The binder covers a mixed surface on a Knr4/Smi1-like domain-containing protein from an unclassified Chryseobacterium. Exposed aromatic rings lie among charged and polar side chains, spread over loops, helices and a little strand. The structures and outcomes that follow come from a structural model: they are plausible predictions, unchecked by experiment.

Target sequence: MKKVIFINKGLNNEDIKAVKCVDDKYMLLSYFVGQFRFLDDIQEVIDDLENVKNGLQTWGDIIYPLGNNWDIGYGNGSLDVENNVAYFLTGNKYNKSFKIPIQEFIDIMKDWKVFMT

Starting binder: MSEEEREMRRKIKRAFRRFISAVSIHDKKFREELLEELRALMKEYEGDPQVRKLLSMMIEAVRGMLNGELDEEEILERQKGIEKRYEKFRRRV

Predicted structure:
């Protein structure tokens, strides 16, 4: 089951590519994915997640030097990856926390890269 | 690249990503906090013409969102221009 879909916004659906969650409980996933607007930034996320999956880096190794640059937006939530699970943790009462397997997260990022190509 | 340039690029990148989030996240408090962050960055880096222009565009867009001055299409047009400006900034030599 898909958790997010990719859409075009604006006049004639050609102006801005965006990410929409299929169910409000996946809202943090849609926010995280949609913040990456350029193919090389999307690829960097993919590479980082692959390195974590393969045991070459920890999530701490990625986010520590950048001061939590992989946050989901100020006060809306955070992303933590541990034991090949991506935990999307809410920072408010309007969003829900959830988890997905890291491979599913990687696949979503790859699909986003294709859509943004 | 100098360490000062590297730090500036990191801060601007973070602000840009938060701006993209603010387009989707219709939360007044989040947008107000982002506006404060953008203004602080402007004070710090306004001596750089490209950064000054990029931050000015983001500030005006966030202000417009907060004040109800921009409809959805206008916000998307601002986002499109800001994305193009940011891409130019991040790829500069």
């Amino acid at each position: 089951m898909k958790k997010v879909i990719f859409i075009n916004k604006g006049l004639n659906n050609e102006d801005i590519k965006a990410v929409k969650c299929v169910d409000d409980k996946y809202m943090l996933l849609s926010y995280f994915v949609g913040q990456f607007r350029f193919l090389d930034d999307i690829q960097e996320v993919i590479d980082d997640l692959e390195n974590v999956k393969n045991g070459l880096q920890t999530w701490g190794d990625i986010i520590y030097p950048l001061g939590n640059n992989w946050d989901i937006g100020y006060g809306n939530g955070s992303l933590d990856v541990e034991n090949n699970v991506a935990y999307f943790l809410t920072g408010n009462k309007y969003n829900k926390s959830f988890k997905i397997p890291i491979q599913e997260f990687i696949d979503i990022m790859k699909d986003w890269k294709v859509f943004m190509t | 690249m100098s360490e000062e340039e590297r730090e500036m690029r990191r801060k601007i990148k973070r602000a840009f990503r938060r701006f993209i989030s603010a387009v989707s996240i219709h939360d007044k408090k989040f947008r107000e906090e982002l506006l404060e962050e953008l203004r602080a960055l402007m004070k710090e880096y306004e001596g750089d013409p490209q950064v000054r222009k990029l931050l000015s565009m983001m500030i005006e867009a966030v202000r417009g969102m907060l004040n109800g001055e921009l409809d959805e299409e206008e916000i998307l047009e601002r986002q499109k221009g800001i994305e193009k400006r940011y891409e130019k900034f991040r790829r500069r030599v």

The binder is a helical protein of 93 residues. Its first helix lies across the target's Tyr31 and the stretch from Gln35 to Phe38, and its second meets the loop carrying Tyr74. Its fourth runs from the target's Leu11 and Ile16 past Arg37 and Phe38 to Asp40 and Asp41. Each candidate makes replacements in the incumbent, the best binder so far, and is compared with it.

## Candidate 1: Glu33Ala + Arg91Tyr

This pair is predicted to bind more tightly than the starting design. In the second helix, Ala33 touches the target's Tyr74 as glutamate did. In the fourth, Tyr91 exchanges arginine's salt bridge with the target's Asp40 for a hydrogen bond and close packing against that residue. Elsewhere, the binder's Lys13 pairs with Asp41 and its Ile20 reaches Gln35, while its Arg90 leaves Phe38. Either replacement could be responsible, and both carry forward.

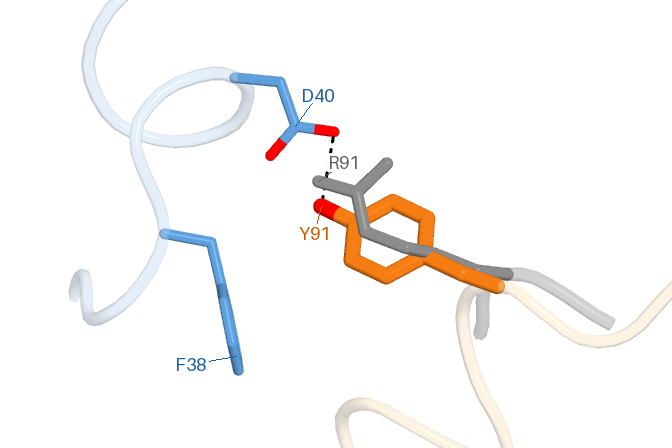
Arg91Tyr beside the target's Phe38 and Asp40, with the old side chain gray, the new one orange and target residues blue. Only one of the repeated predictions is pictured each time, with dashes for its possible hydrogen bonds; only those that persist from model to model count as bonds in the text.

## Candidate 2: Arg17Tyr + Leu76Glu

The calculation disfavors this combination. Tyr17, in the first helix, keeps the target's Phe36 but loses Gln35, and a hydrogen bond replaces the salt bridge to Asp41. Glu76, in the fourth, adds a salt bridge to the target's Lys9 and a hydrogen bond to the Gly10 backbone. Exposed polar contacts compete with water, so these may not repay the loss of leucine's hydrophobic surface, though Tyr17 could equally be at fault.

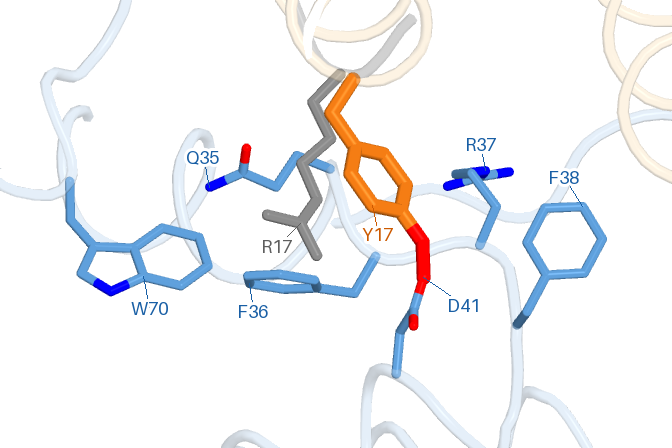
Arg17Tyr with the target's Gln35, Phe36, Arg37, Phe38, Asp41 and Trp70.

## Candidate 3: Lys29Glu

Predicted affinity is essentially unchanged. Neither side chain at this second-helix position makes lasting contact with the target, which probably explains why reversing the charge matters so little. The incumbent keeps Lys29.

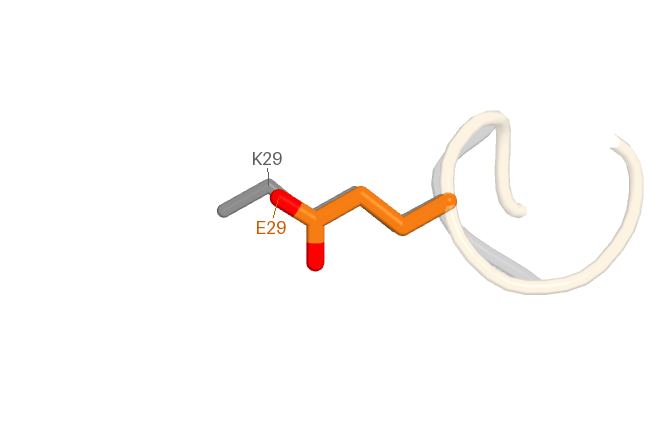
Lys29Glu, with no target residue near enough to draw.

## Candidate 4: Arg10Asp

This candidate ranks level with the incumbent. Arg10, in the first helix, only grazes the target's Leu66, and the shorter aspartate falls out of reach. That marginal contact appears to be worth little, and the replacement is dropped.

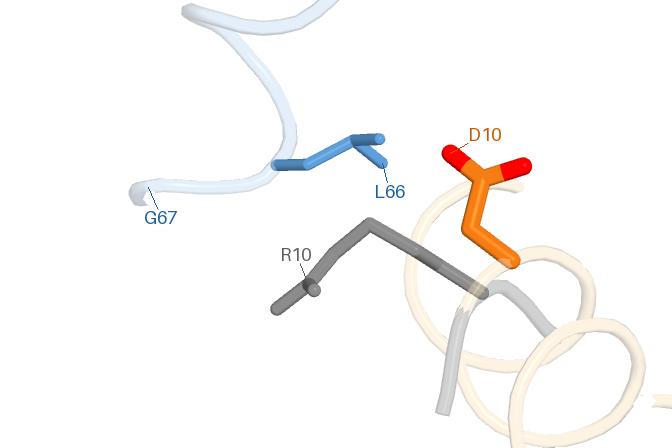
Arg10Asp near the target's Leu66 and Gly67.

## Candidate 5: Arg17Thr

No real change in affinity is expected. Threonine still touches the target's Gln35 but gives up Phe36 and the Asp41 salt bridge, while the binder's Asp27 gains a hydrogen bond to Asn76. Arg17 stays, though it seems less important than its contacts suggest.

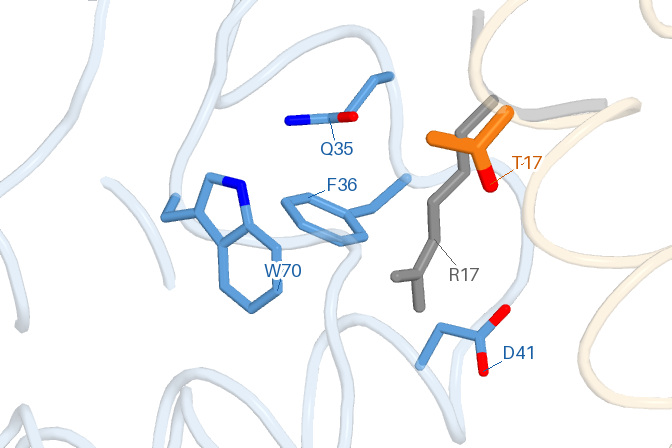
Arg17Thr with the target's Gln35, Phe36, Asp41 and Trp70.

## Candidate 6: Arg14Val + Phe30Leu

The calculation has no preference between this pair and the incumbent. Val14, in the first helix, brushes the target's Asn68, where arginine had no stable partner. Leu30, in the second, covers the target's Gly73 and Tyr74 just as phenylalanine did, suggesting that an aliphatic side chain can serve here. Neither is kept.

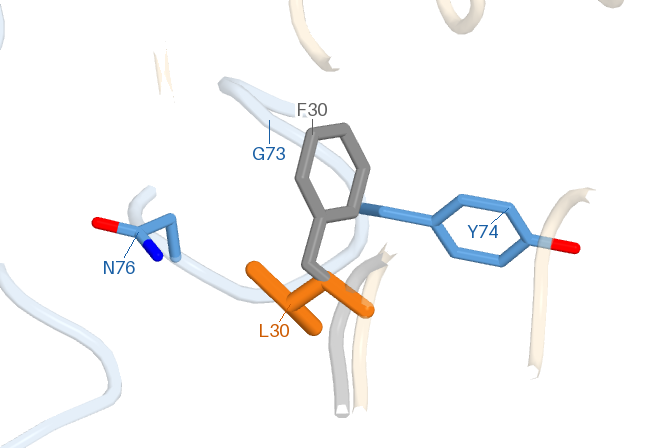
Phe30Leu beside the target's Gly73, Tyr74 and Asn76.

## Candidate 7: Phe16Gln + Glu87Asp

This is expected to be a much weaker binder. In the incumbent, Phe16 of the first helix rests against the target's Arg37 and Phe38, and Glu87 of the fourth also lies against Phe38. The model cannot place the variant reliably, so its contacts are unknown. Making one side chain polar and shortening the other plausibly strips away the nonpolar cover around the target's ring.

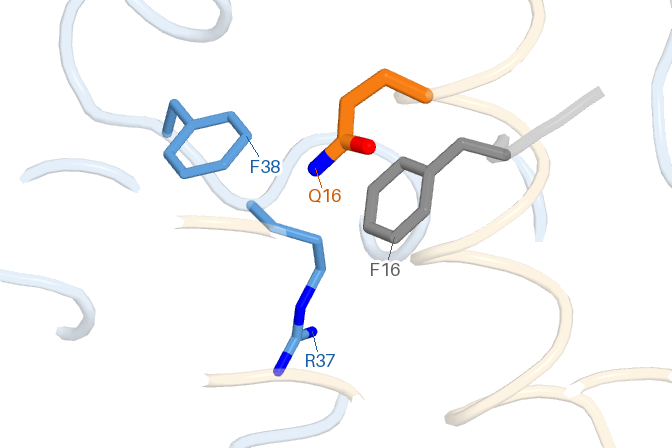
Phe16Gln next to the target's Arg37 and Phe38.

## Candidate 8: Arg17Lys + Arg90Met

Together these are expected to reduce affinity sharply. Lys17 retains the target's Gln35 and Phe36 but loses the Asp41 salt bridge. Uncharged Met90, in the fourth helix, disengages from the target, giving up arginine's bridges to Asp40 and Asp41. Since threonine was tolerated at 17, suspicion falls on position 90, although losing both positions' links to Asp41 may compound the damage.

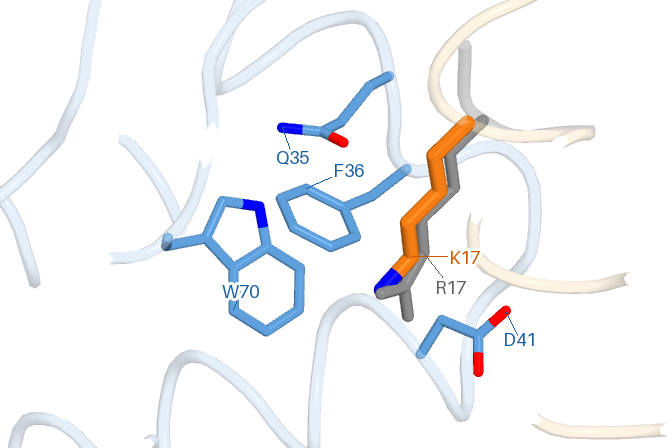
Arg17Lys with the target's Gln35, Phe36, Asp41 and Trp70.

## Candidate 9: Arg90Tyr

The candidate is predicted to bind more weakly. Tyrosine offers a hydrogen bond to the target's Asp41 in place of salt bridges to both Asp40 and Asp41. This replacement stands alone, so it gives direct evidence about position 90: a neutral hydroxyl seems a poor substitute for positive charge beside neighboring carboxylates.

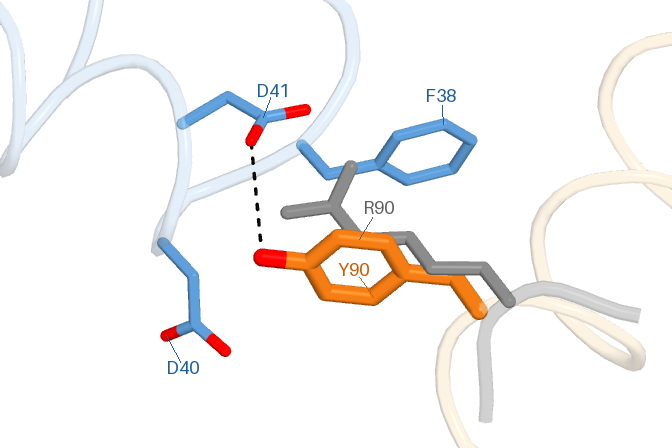
Arg90Tyr facing the target's Phe38, Asp40 and Asp41.

## Candidate 10: Ile20Trp + Arg90Lys

These replacements leave the ranking about where it was. Trp20, in the first helix, keeps the target's Gln35 and Arg37 and extends to Ile16. Lys90 preserves the bridges to the target's Asp40 and Asp41 and also leans on Phe38. Meanwhile, the binder's Arg17 loses its Asp41 bridge and its Glu83 stops nestling against Arg37. Gains and losses may cancel, and the incumbent stands.

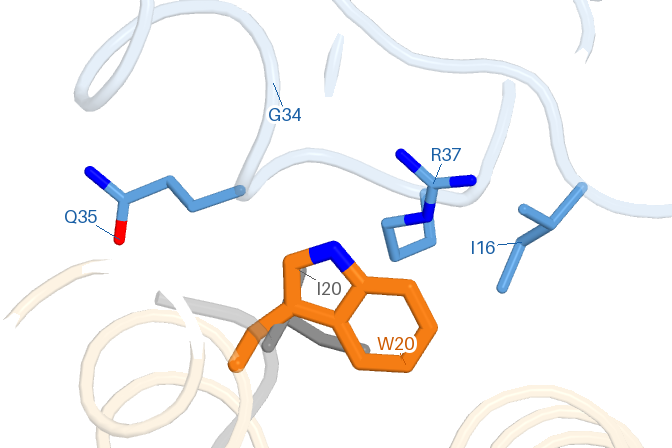
Ile20Trp among the target's Ile16, Gly34, Gln35 and Arg37.

## Candidate 11: Lys80Leu + Arg90Lys

The calculation favors this pair. In the fourth helix, Lys80 had a salt bridge and a backbone hydrogen bond with the target's Glu14. Leucine forfeits these, keeps touching Glu14 and Ile16, and adds Leu11, a sensible match for that partly hydrophobic patch. Lys90 again engages the target's Phe38, Asp40 and Asp41, and the binder's Arg17 again loses its bridge.

Lys90 brought no net gain alongside Trp20, which hints that Leu80 is the useful change, but neither is tested alone. Both enter the incumbent.

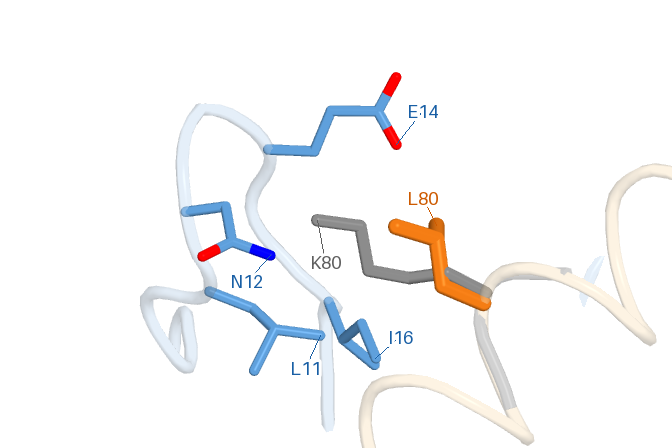
Lys80Leu with the target's Leu11, Asn12, Glu14 and Ile16.

## Candidate 12: Glu73Asp + Glu87His

This candidate ranks far lower. The model finds no trustworthy arrangement for the complex, leaving only the old contacts as clues. Both positions are in the fourth helix, where Glu73 just skims the target's Leu11 and Glu87 lies against Phe38. Position 87 is the likelier cause, perhaps because a rigid histidine ring cannot follow the path of glutamate's flexible chain.

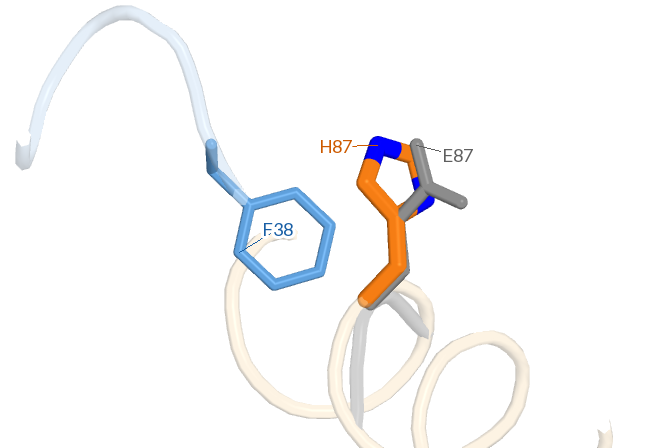
Glu87His near the target's Phe38, with the variant laid onto the earlier design's pose.

## Candidate 13: Leu34Ile + Lys90Phe

A weaker binder is expected. In the second helix, Ile34 loses leucine's contact with the target's Tyr74, and the binder's Glu37 loses its hydrogen bond to that tyrosine. Phe90 holds none of lysine's partners. The binder's Tyr91 picks up Phe38 and moves its hydrogen bond from Asp40 to Asp41, while its Lys13 parts from Glu44. The result fits a need for positive charge at 90, though Ile34 may contribute.

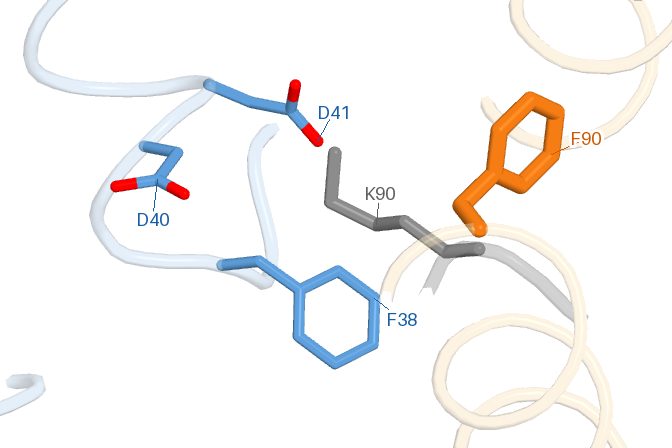
Lys90Phe beside the target's Phe38, Asp40 and Asp41.

## Candidate 14: Glu83Lys + Glu87Asn

The calculation strongly disfavors this pair. It also leaves the binder's placement uncertain. The incumbent's Glu83, in the fourth helix, forms a salt bridge with the target's Arg37, so lysine would presumably turn attraction into repulsion. Asn87 is shorter than the glutamate that lay against the target's Phe38. Every replacement of Glu87 has accompanied a large predicted loss, but always with a second change.

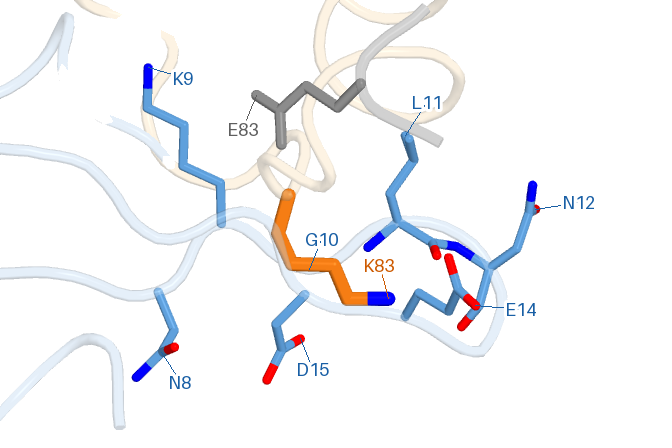
Glu83Lys, laid onto the earlier design's pose, with the target's Asn8 through Asn12, Glu14 and Asp15.

## Candidate 15: Ile20Val + Phe30Leu

Modelled binding holds roughly steady. Val20 still meets the target's Gln35 and Arg37, and Leu30 again covers Gly73 and Tyr74. Both positions seem to accept a smaller hydrophobic side chain that reaches the same partners. The incumbent remains.

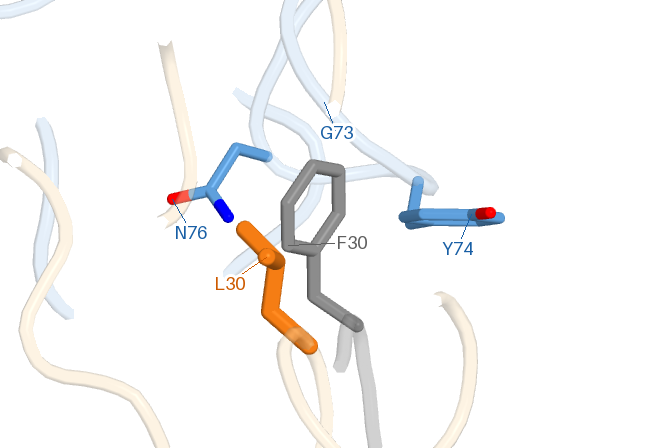
Phe30Leu against the target's Gly73, Tyr74 and Asn76.

## Candidate 16: Ser21Val

This replacement is expected to enhance affinity. Serine, in the first helix, made only glancing contact with the target's Tyr31 and Gln35, whereas valine settles against Tyr31 and Ile72. Its branched, nonpolar side chain probably fills an underused hydrophobic space. The binder's Phe30 also gains Ile72 and Asn76, and its Arg17 recovers the Asp41 bridge, although its Lys13 loses bridges to Asp41 and Glu44. Val21 carries forward.

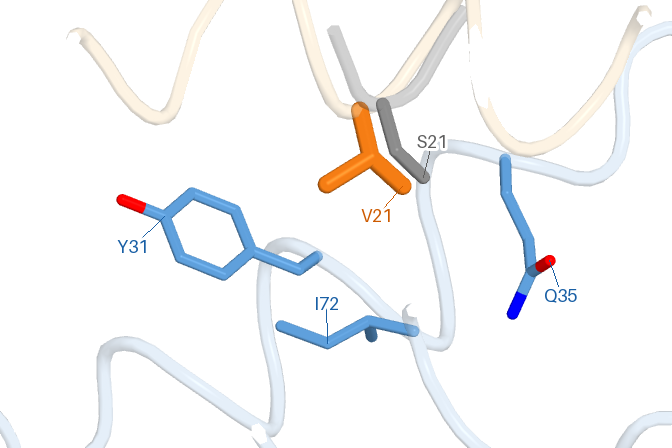
Ser21Val among the target's Tyr31, Gln35 and Ile72.

## Candidate 17: Ile25Ala

The ranking hardly moves. Ala25, in the first helix, keeps the target's Tyr31 but no longer reaches Asn76, and the binder's Phe30 slips off Gly73. Isoleucine's extra bulk apparently adds little, but with no gain from removing it, Ile25 stays.

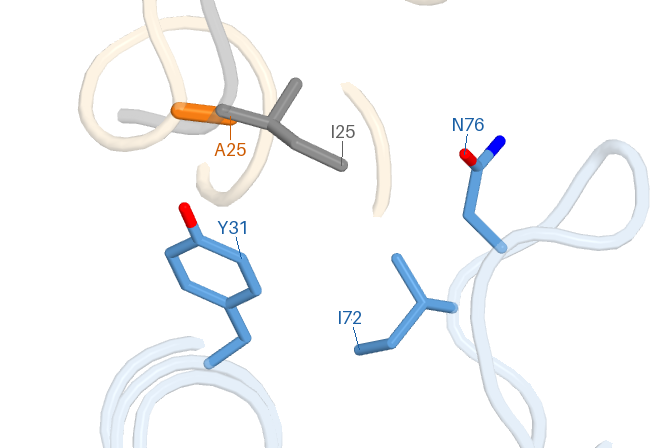
Ile25Ala near the target's Tyr31, Ile72 and Asn76.

## Candidate 18: Asp27Asn + Glu37Asp

This pair ranks lower than the incumbent. Asn27, in a binder loop, turns a faint contact with the target's Asn76 into a hydrogen bond. In the second helix, Asp37 seems too short to keep glutamate's hydrogen bond to the target's Tyr74. The binder's Val21 also loses Tyr31 and Ile72, and its Phe30 loses Ile72. That lost packing may outweigh the new bond, though the contacts do not reveal which replacement causes it.

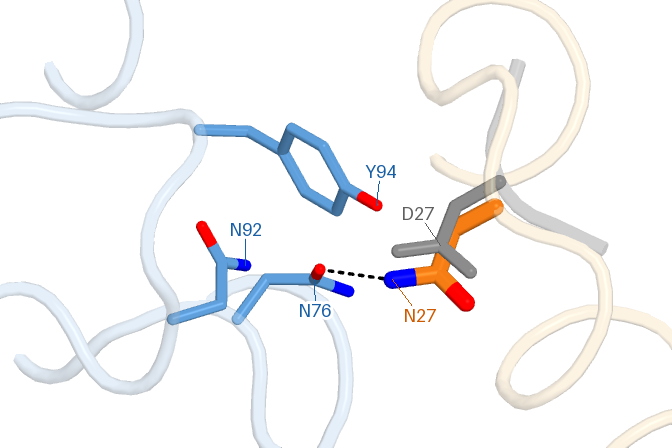
Asp27Asn with the target's Asn76, Asn92 and Tyr94.

## What the target wants

The best design is candidate 16, carrying Ser21Val + Glu33Ala + Lys80Leu + Arg90Lys + Arg91Tyr. It is predicted to bind much more tightly than the starting design, and the model is confident about its interface.

Final binder: MSEEEREMRRKIKRAFRRFIVAVSIHDKKFREALLEELRALMKEYEGDPQVRKLLSMMIEAVRGMLNGELDEEEILERQLGIEKRYEKFKYRV

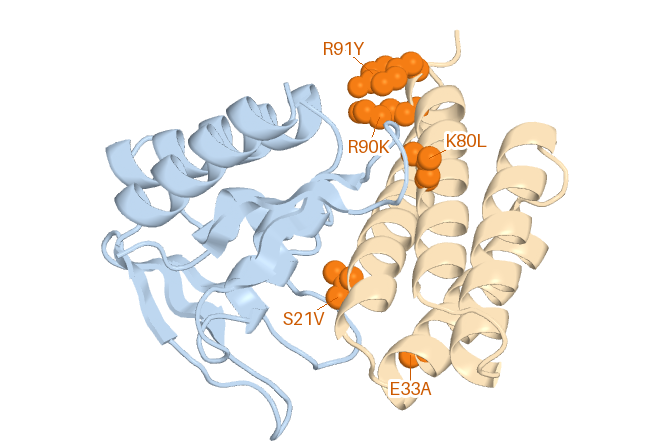
The whole final complex, with the target pale blue, the binder pale orange and side chains that differ from the start as orange spheres.

The predictions favor hydrophobic side chains over the target's nonpolar patches. Valine at binder position 21, against the target's Tyr31 and Ile72, is the one gain traced to a single replacement. Leu80 beside the target's Ile16, Ala33 at Tyr74 and Tyr91 at Asp40 each arrived as half of a favored pair. Binder positions 20, 25 and 30 accept smaller nonpolar residues, while 10, 17 and 29 tolerate substantial changes.

They also favor lysine or arginine at binder position 90, facing the target's Asp40 and Asp41. Every uncharged residue tried there came with weaker predicted binding. Around the target's Arg37 and Phe38, the calculation supports keeping the binder's Phe16, Glu83 and Glu87, and at Tyr74 it supports keeping Leu34 and Glu37, although all that evidence comes from paired replacements.

The changes to avoid, on these predictions, are removing the positive charge at 90, disturbing the side chains around the target's Arg37 and Phe38, and accepting a new polar bond at the cost of hydrophobic packing.